An exposed strand edge offers backbone groups that need hydrogen-bond partners, while the greasy side chains around it favor shelter from water. A binder must reconcile both demands at this site on an SseB protein N-terminal domain-containing protein from Actinomycetes. All structures here are computed models, and all binding outcomes are predictions drawn from them, not measurements.

Target sequence: MTTAEEFTLARVFDVVDPETGPGFEPGHPVVEDPEELRALVAYLTGGTPVLVTPSLLDDVLAPDRTAVVPMNFLTDGTWIWTDTVTYYLENHGLAPESGLLGHIRARGTVAPVPPDVVGRAAGFVLAPPAERTPVWSAG

Starting 65-residue minibinder: MEIYRFQLNDKEYVVIRDEQGNNRVYLAHRDDDGTLRLAEPFIVKSGLPISPRLIELLKKRIEQQ

Backbone model:
Amino acid sequence: MTTAEEFTLARVFDVVDPETGPGFEPGHPVVEDPEELRALVAYLTGGTPVLVTPSLLDDVLAPDRTAVVPMNFLTDGTWIWTDTVTYYLENHGLAPESGLLGHIRARGTVAPVPPDVVGRAAGFVLAPPAERTPVWSAG
Amino acid sequence: MEIYRFQLNDKEYVVIRDEQGNNRVYLAHRDDDGTLRLAEPFIVKSGLPISPRLIELLKKRIEQQ
Repeated sequence: MTTAEEFTLARVFDVVDPETGPGFEPGHPVVEDPEELRALVAYLTGGTPVLVTPSLLDDVLAPDRTAVVPMNFLTDGTWIWTDTVTYYLENHGLAPESGLLGHIRARGTVAPVPPDVVGRAAGFVLAPPAERTPVWSAG
Repeated sequence: MEIYRFQLNDKEYVVIRDEQGNNRVYLAHRDDDGTLRLAEPFIVKSGLPISPRLIELLKKRIEQQ
């Protein structure tokens, strides 16, 4: 059960271009059903905070929206995601990555996570790049 | 986005380099619920990627304050 791969970290972006930065591919899935959208947002916002920062990022799809995108990390005990995922879902309809989406559908509802699991999730997020694969899937 | 943790003088710090190349250095504080909360001790202007050289520079700057 608990191993070096205890958590799965959800990606946000489809690509991180060395010159133009992070982005989404044109075919990225969109959540159009309002009931599905509300359910996904409820799950994602109900996660337990792992790493919380006051910093905000610019919206990569709306150049006039600066410092509006949060970057806090949350978990349900199995997956870790950022509320960056939630921002792009709510404001642009962009679906979470397929692995996270499938996980949420199977789980149904999110529950609070005990502090010892939260601490391990934080350690997972902060692991030095040299000690694990250096590529973050989305930046 | 790159995240790196380091310790200095019994305090834990986290540096985050965003996709726009800005480095921000935070003092990290672990809450009783296990959450790691970052407070902003200072902002380092756009510059070097996270590297051992950058971390040493940040440590020196923190010690001068």

The binder's fourth strand pairs with the target's backbone at Val50 and Val52. Each design edits the template, meaning the best binder so far, and is compared with it.

Problem: Which direction does the predicted affinity move with V14W and R30H?

Solution: Sharply downward. In the template, second-strand Val14 rests against target Leu126, and third-strand Arg30 grazes target Gly119 and Ala122. The edited binder cannot be placed reliably. Tryptophan may be too bulky for the valine's space, but the two edits are not separated.

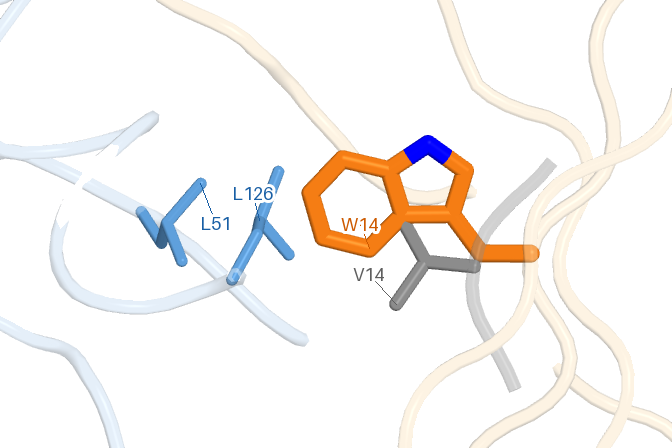
V14W beside target Leu51 and Leu126, with the old side chain gray, the new one orange and target residues blue. These views use one predicted model apiece and draw its polar contacts as dashes; the text goes by what most predictions agree on, which may be fewer bonds.

Problem: Suppose R5F, E19Q and R37L were present. Would this become a poorer binder?

Solution: Yes, it is predicted to be poorer. Binder Phe5 keeps arginine's contact with target Leu126, and Leu37 sits closer against target Val52. Loop residue 19 leaves target Pro22 to touch Leu57 and hydrogen-bond to the Asp58 backbone. These plausible contacts do not explain the decline.

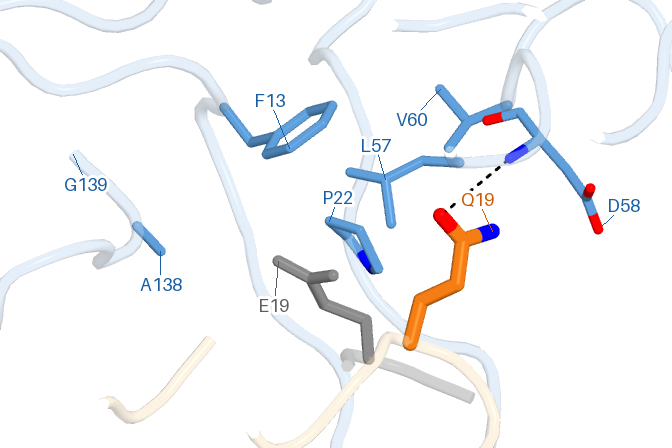
E19Q with target residues including Phe13, Pro22, Leu57 and Asp58.

Problem: What is the expected binding outcome of R24K?

Solution: Probably unchanged binding. Arginine and lysine both carry a positive charge, and either only brushes target Ser55 from the third strand. The template keeps arginine.

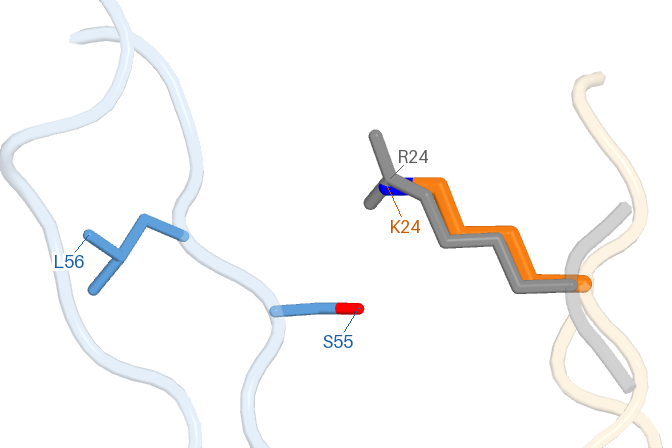
R24K near target Ser55 and Leu56.

Problem: Which way does the modeled affinity move with L38V?

Solution: Downward. Fourth-strand Leu38 lies against target Leu51, Val52 and Thr53. Valine preserves the backbone hydrogen bond to target Val52 but retains only the packing against Thr53. Strand pairing apparently needs help from leucine's longer nonpolar reach.

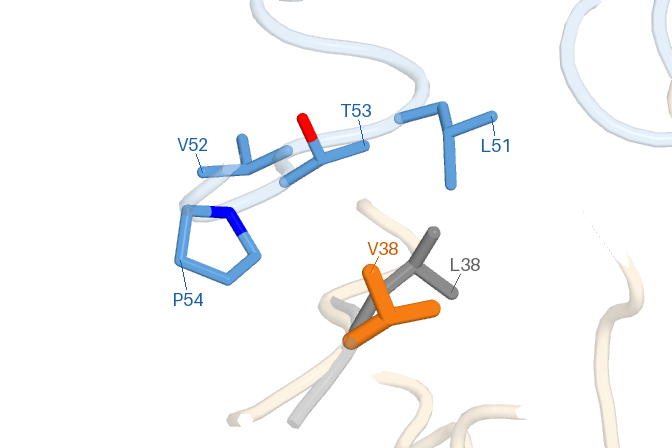
L38V beside target Leu51, Val52, Thr53 and Pro54.

Problem: Suppose Y26M and L38Q were present. Would binding be poorer?

Solution: Yes, far poorer in the prediction, with no dependable bound arrangement. Third-strand Tyr26 touches target Pro54 and hydrogen-bonds to Thr53 and Ser55, and methionine lacks its ring and hydroxyl. Glutamine puts a polar amide where binder Leu38 covers greasy surface. Either change could be costly.

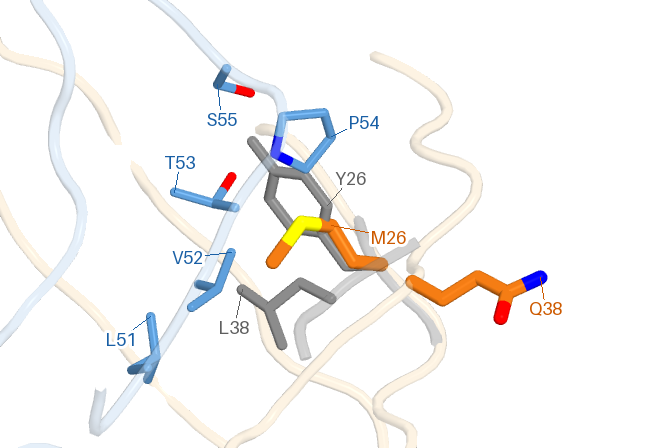
L38Q and Y26M laid onto the earlier design's pose, along target Leu51 through Ser55.

Problem: What binding outcome is expected from R24S, T35V and L38V?

Solution: Probably greatly diminished binding, and no convincing complex emerges. L38V is already unfavorable alone. In addition, valine at 35 lacks the hydroxyl with which threonine can bond to the backbone of target Pro49. Binder Arg24 only skims target Ser55, though its loss may contribute too.

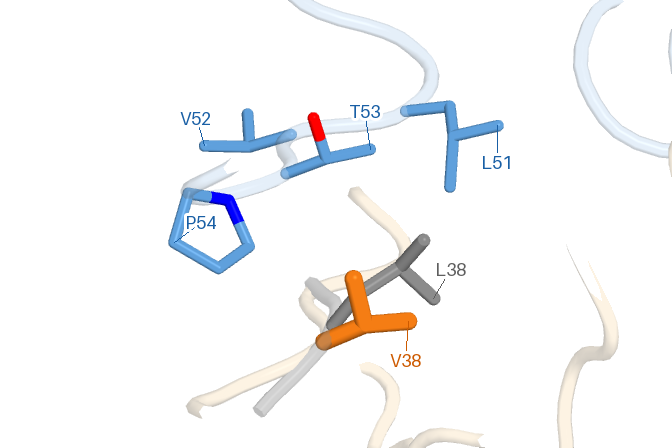
L38V with target Leu51 through Pro54.

Problem: Which direction does the predicted affinity move with D33N?

Solution: Upward, and D33N enters the template. This loop position only grazes target Pro115 and Val118, before and after. The contacts give no explanation, but a neutral amide may be easier than a charged carboxylate to hold near nonpolar surface.

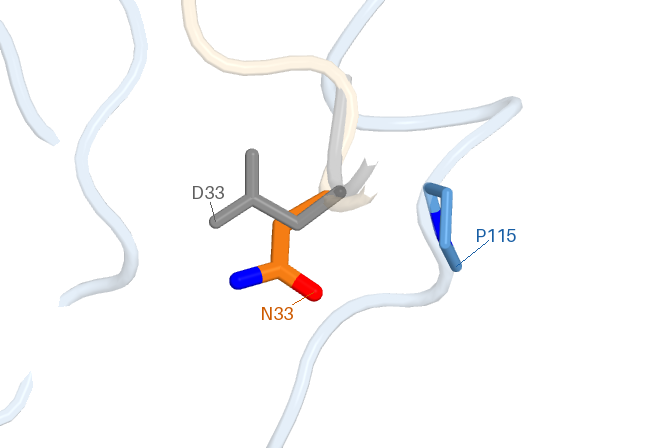
D33N near target Pro115.

Problem: Suppose M1W and V14W were present. Would the binder hold its target less well?

Solution: Yes, much less well by prediction. Binder Met1 ordinarily meets target Met71, and Val14 meets target Leu126, but with two large indole rings the binder's placement becomes uncertain. Both designs containing V14W fare badly, which suggests crowding there without proving it.

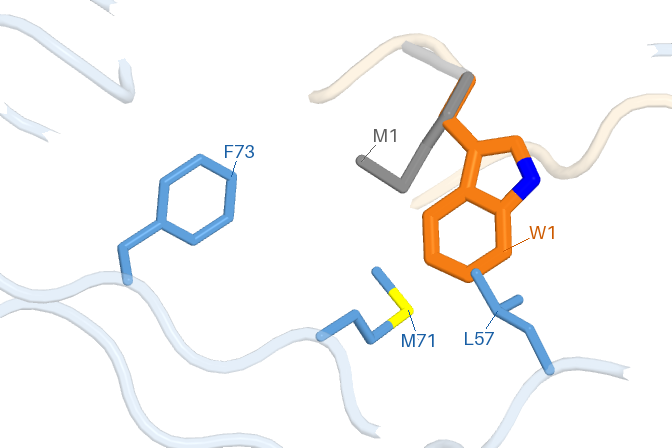
M1W laid onto the earlier design's pose, near target Leu57, Met71 and Phe73.

Problem: What is the expected binding outcome of Y26I and G34D?

Solution: Probably much weaker binding, with no trustworthy complex to inspect. Isoleucine cannot reproduce the side-chain hydrogen bond from binder Tyr26 to target Ser55. Aspartate adds bulk and charge where tiny Gly34 approaches target Pro115, Val118 and Gly119. Either edit, or both, could be responsible.

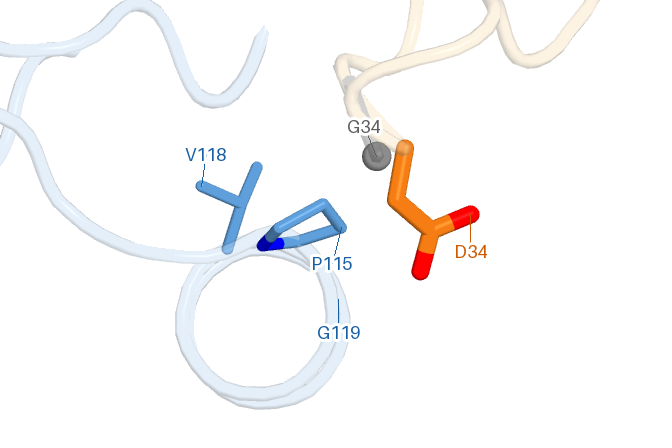
G34D beside target Pro115, Val118 and Gly119.

Problem: Where does the computed affinity go with G21Q and L36I?

Solution: Upward, and both edits are carried forward. Binder Gly21 has no steady partner, whereas glutamine hydrogen-bonds to the backbone of target Pro18. Binder Ile36 keeps leucine's strand pairing and contact with target Leu51 while also reaching Leu126. Elsewhere, binder Asp18 gains target Leu57, and binder Glu19 gains target Phe13 and Val16, although Ile3 loses target Leu126. The credit cannot be divided between the edits.

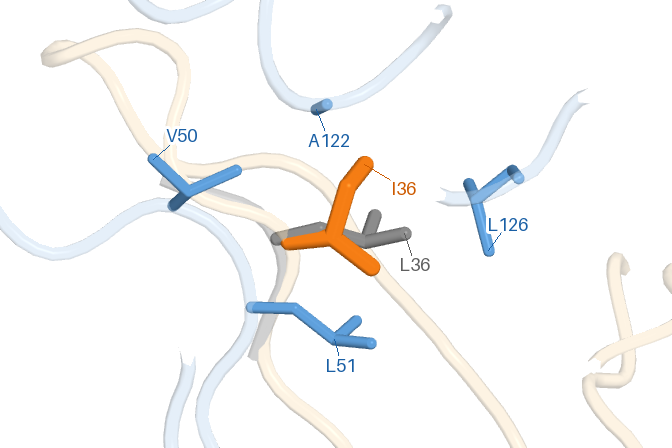
L36I among target Val50, Leu51, Ala122 and Leu126.

Problem: Suppose Y4H, R24H and R37Y were present. Would this become a poorer binder?

Solution: Yes, a poorer one in the model. Binder position 4 goes from no steady contact to a faint one with target Pro129, position 24 lets go of target Ser55, and position 37 stays against target Val52. The contacts just gained by binder Asp18 and Glu19 disappear, so the cost may be partly indirect.

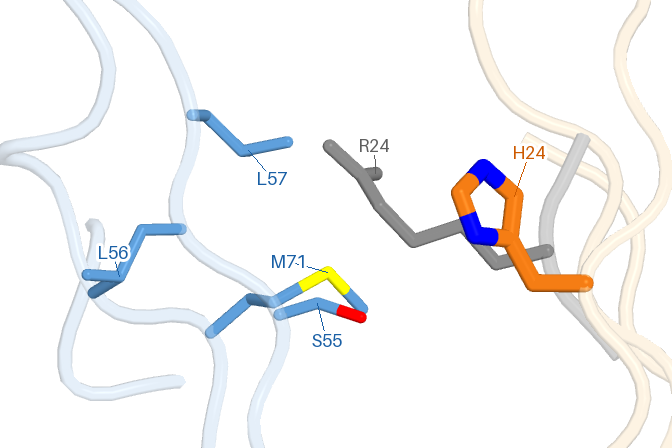
R24H with target Ser55, Leu56, Leu57 and Met71.

Problem: What binding outcome is expected from Q21G and I50P?

Solution: Probably diminished binding. Restoring glycine removes the hydrogen bond to target Pro18, and packing against target Phe13, Leu57 and Phe73 also thins. This fits a useful role for binder Gln21. However, loop position 50, though it has no steady target contact, now holds a proline that could strain the fold.

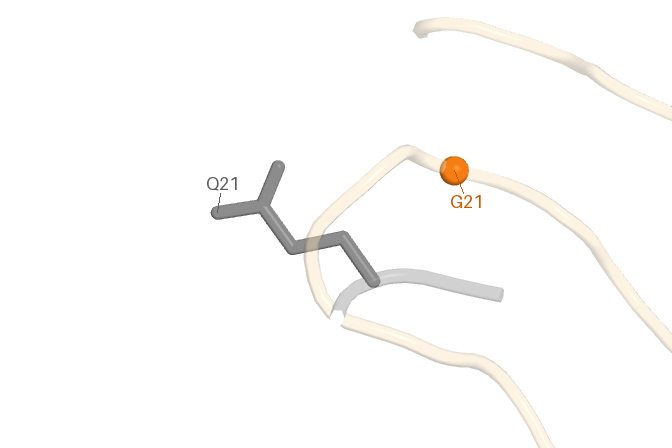
Q21G, with the old binder laid onto the new pose.

Problem: Which direction does the predicted affinity move with R5W, R37Q and L38V?

Solution: Steeply downward. Binder Trp5 and Gln37 keep the arginines' contacts with target Leu126 and Val52, respectively, while binder Val38 again loses packing against target Leu51 and Val52. That loss probably contributes, but the contacts do not explain a larger fall than with L38V alone.

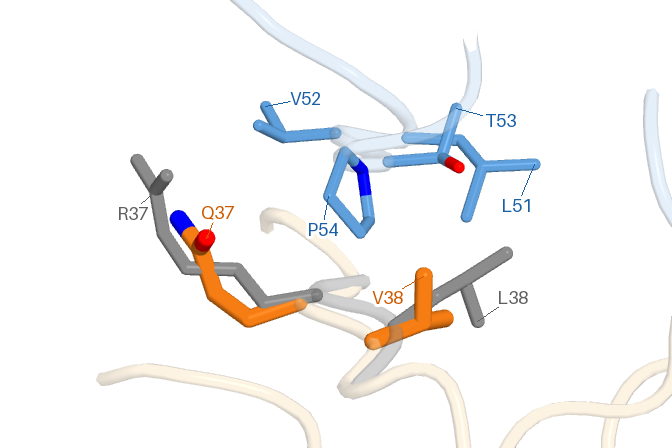
L38V and R37Q along target Leu51 through Pro54.

Problem: Suppose Q20F and R37Y were present. Would binding suffer?

Solution: No, it is predicted to be about as good as before, and the template stands. Binder loop residue Gln20 touches target Pro22 and Asp58 and hydrogen-bonds to the latter's backbone. Phenylalanine here merely skims target Pro18 through Gly21, while binder Tyr37 remains on target Val52. Why the lost contacts cost so little is unclear.

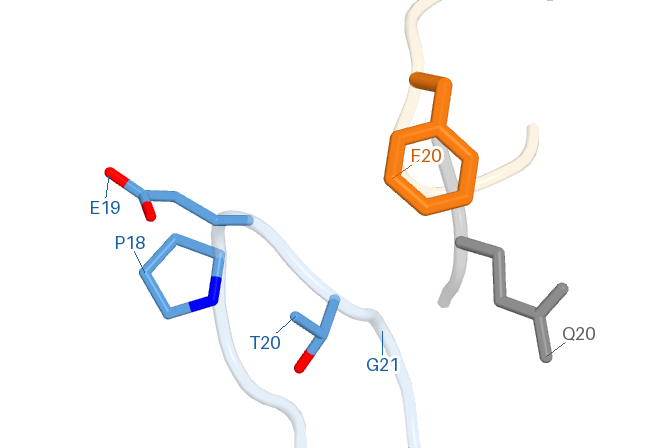
Q20F near target Pro18 through Gly21, with the old binder laid onto the new pose.

Problem: What is the expected binding outcome of Y4H alone?

Solution: Probably unchanged binding. In this template, neither tyrosine nor histidine at this first-strand position steadily touches the target, so there seems little to gain or lose. Tyrosine stays.

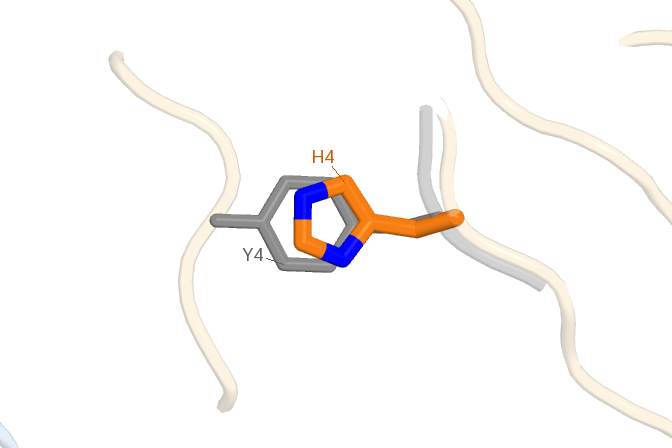
Y4H, with no target residue close enough to draw.

Problem: Which way does the modeled affinity move with Q21D, D31E and T35V?

Solution: Far downward, and the binder finds no reliable seat. Binder Gln21 and Thr35 hydrogen-bond to the target backbone at Pro18 and Pro49, and neither replacement side chain normally donates such a bond. Binder Asp31 has no steady contact to lose. T35V now features in two large declines, though never alone.

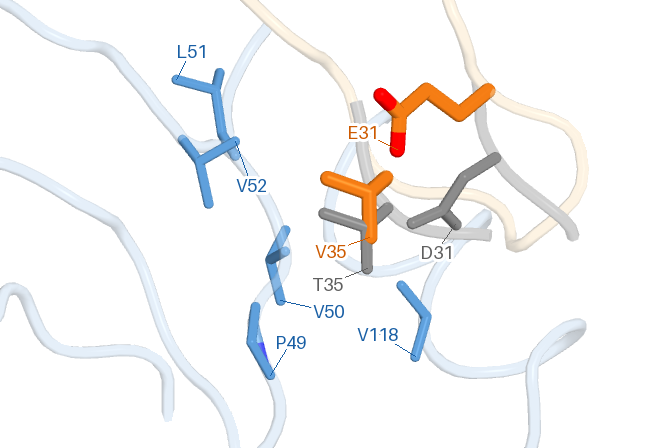
T35V and D31E with target Pro49 through Val52 and Val118.

Problem: Suppose M1P, I3A and Q20F were present. Would this become a poorer binder?

Solution: No, a better one is predicted, and all three edits join the template. Binder Pro1 keeps methionine's contacts with target Met71 and Phe73. Shrinking Ile3 to alanine gives up its contact with target Phe73, while neighboring binder Tyr4 now meets target Pro128.

Binder Phe20 trades glutamine's hydrogen bond for a largely nonpolar berth among target Pro22, Leu57, Asp58 and Val60, which should suit an aromatic ring. It misses that berth in the earlier design with R37Y, so its value appears to depend on the accompanying edits.

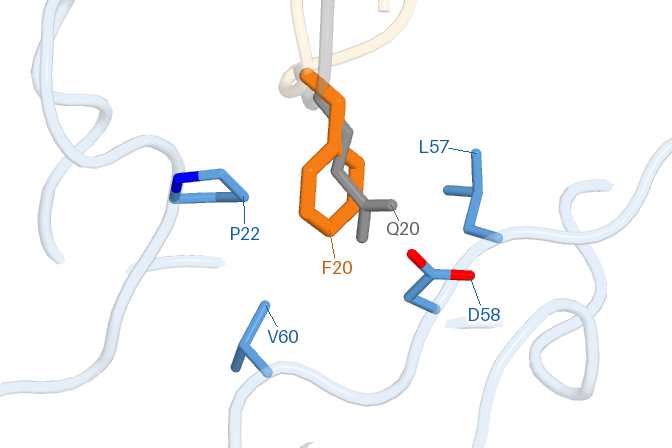
Q20F among target Pro22, Leu57, Asp58 and Val60.

Problem: What binding outcome is expected from R24H alone?

Solution: Probably little change, so arginine remains. Histidine hydrogen-bonds to target Ser55, which arginine simply leans against. Other contacts fade, including the bond from binder Gln21 to target Pro18, and the gains and losses may cancel.

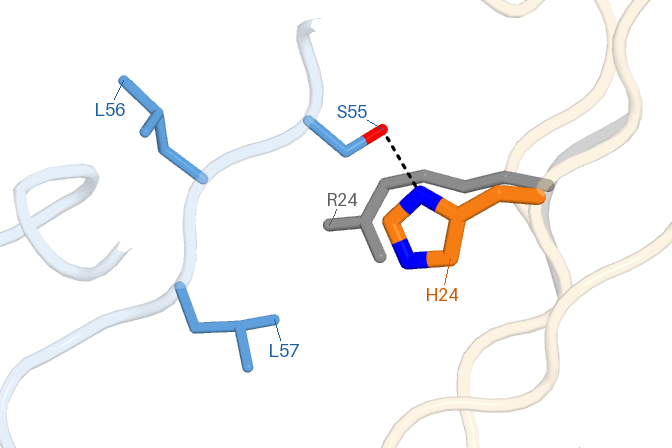
R24H beside target Ser55, Leu56 and Leu57.

Problem: Which direction does the predicted affinity move with Y4H on the present template?

Solution: Sharply downward. Binder Tyr4 now lies against target Pro128, and the smaller, more polar histidine loses that contact. The binder shifts, its Pro1 leaving target Phe73 and its Arg5 and Val14 leaving target Leu126. Aromatic rings often nestle well against proline, and this pairing seems to have become an anchor, which would explain why the same edit is neutral on the earlier template.

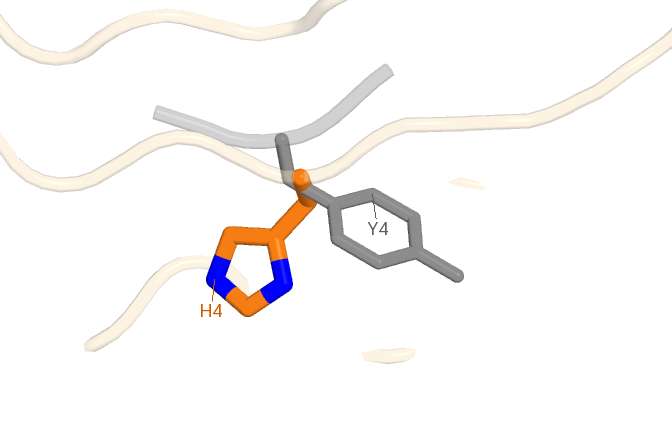
Y4H, with the old binder laid onto the new pose.

The best design overall carries M1P, I3A, Q20F, G21Q, D33N and L36I. It is predicted to bind far better than the starting design, and its interface is modeled with confidence.

Final sequence: PEAYRFQLNDKEYVVIRDEFQNNRVYLAHRDDNGTIRLAEPFIVKSGLPISPRLIELLKKRIEQQ

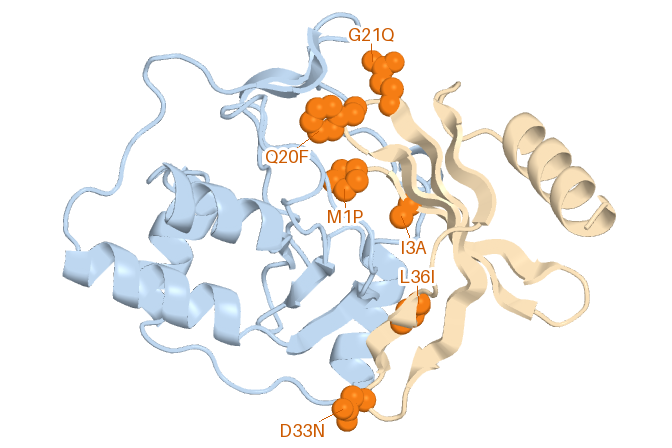
The final complex, with the target pale blue, the binder pale orange and side chains that differ from the start as orange spheres.

The predictions favor a binder strand paired with target Val50 and Val52 and reinforced by its side chains: threonine at 35 for a hydrogen bond, isoleucine at 36 for nonpolar cover, and leucine at 38 for reach. Alongside, binder Tyr26 supplies a ring and hydroxyl for target Thr53 and Ser55.

On one flank, they favor binder Phe20 in a nonpolar hollow beside a hydrogen-bond donor at 21. On the other, they favor compact Pro1 and Ala3 together with Tyr4 against target Pro128, while binder Arg5 and Val14 cover target Leu126. Neutral asparagine is preferred to aspartate at binder position 33, and position 24 tolerates lysine or histidine as single edits.

The clearest things to avoid are shortening binder Leu38 to valine and changing Tyr4 to histidine once it engages the target. Tryptophan at 14, aspartate at 34, valine at 35 and loss of Tyr26 also look unfavorable in the models, although that evidence comes only from combined edits.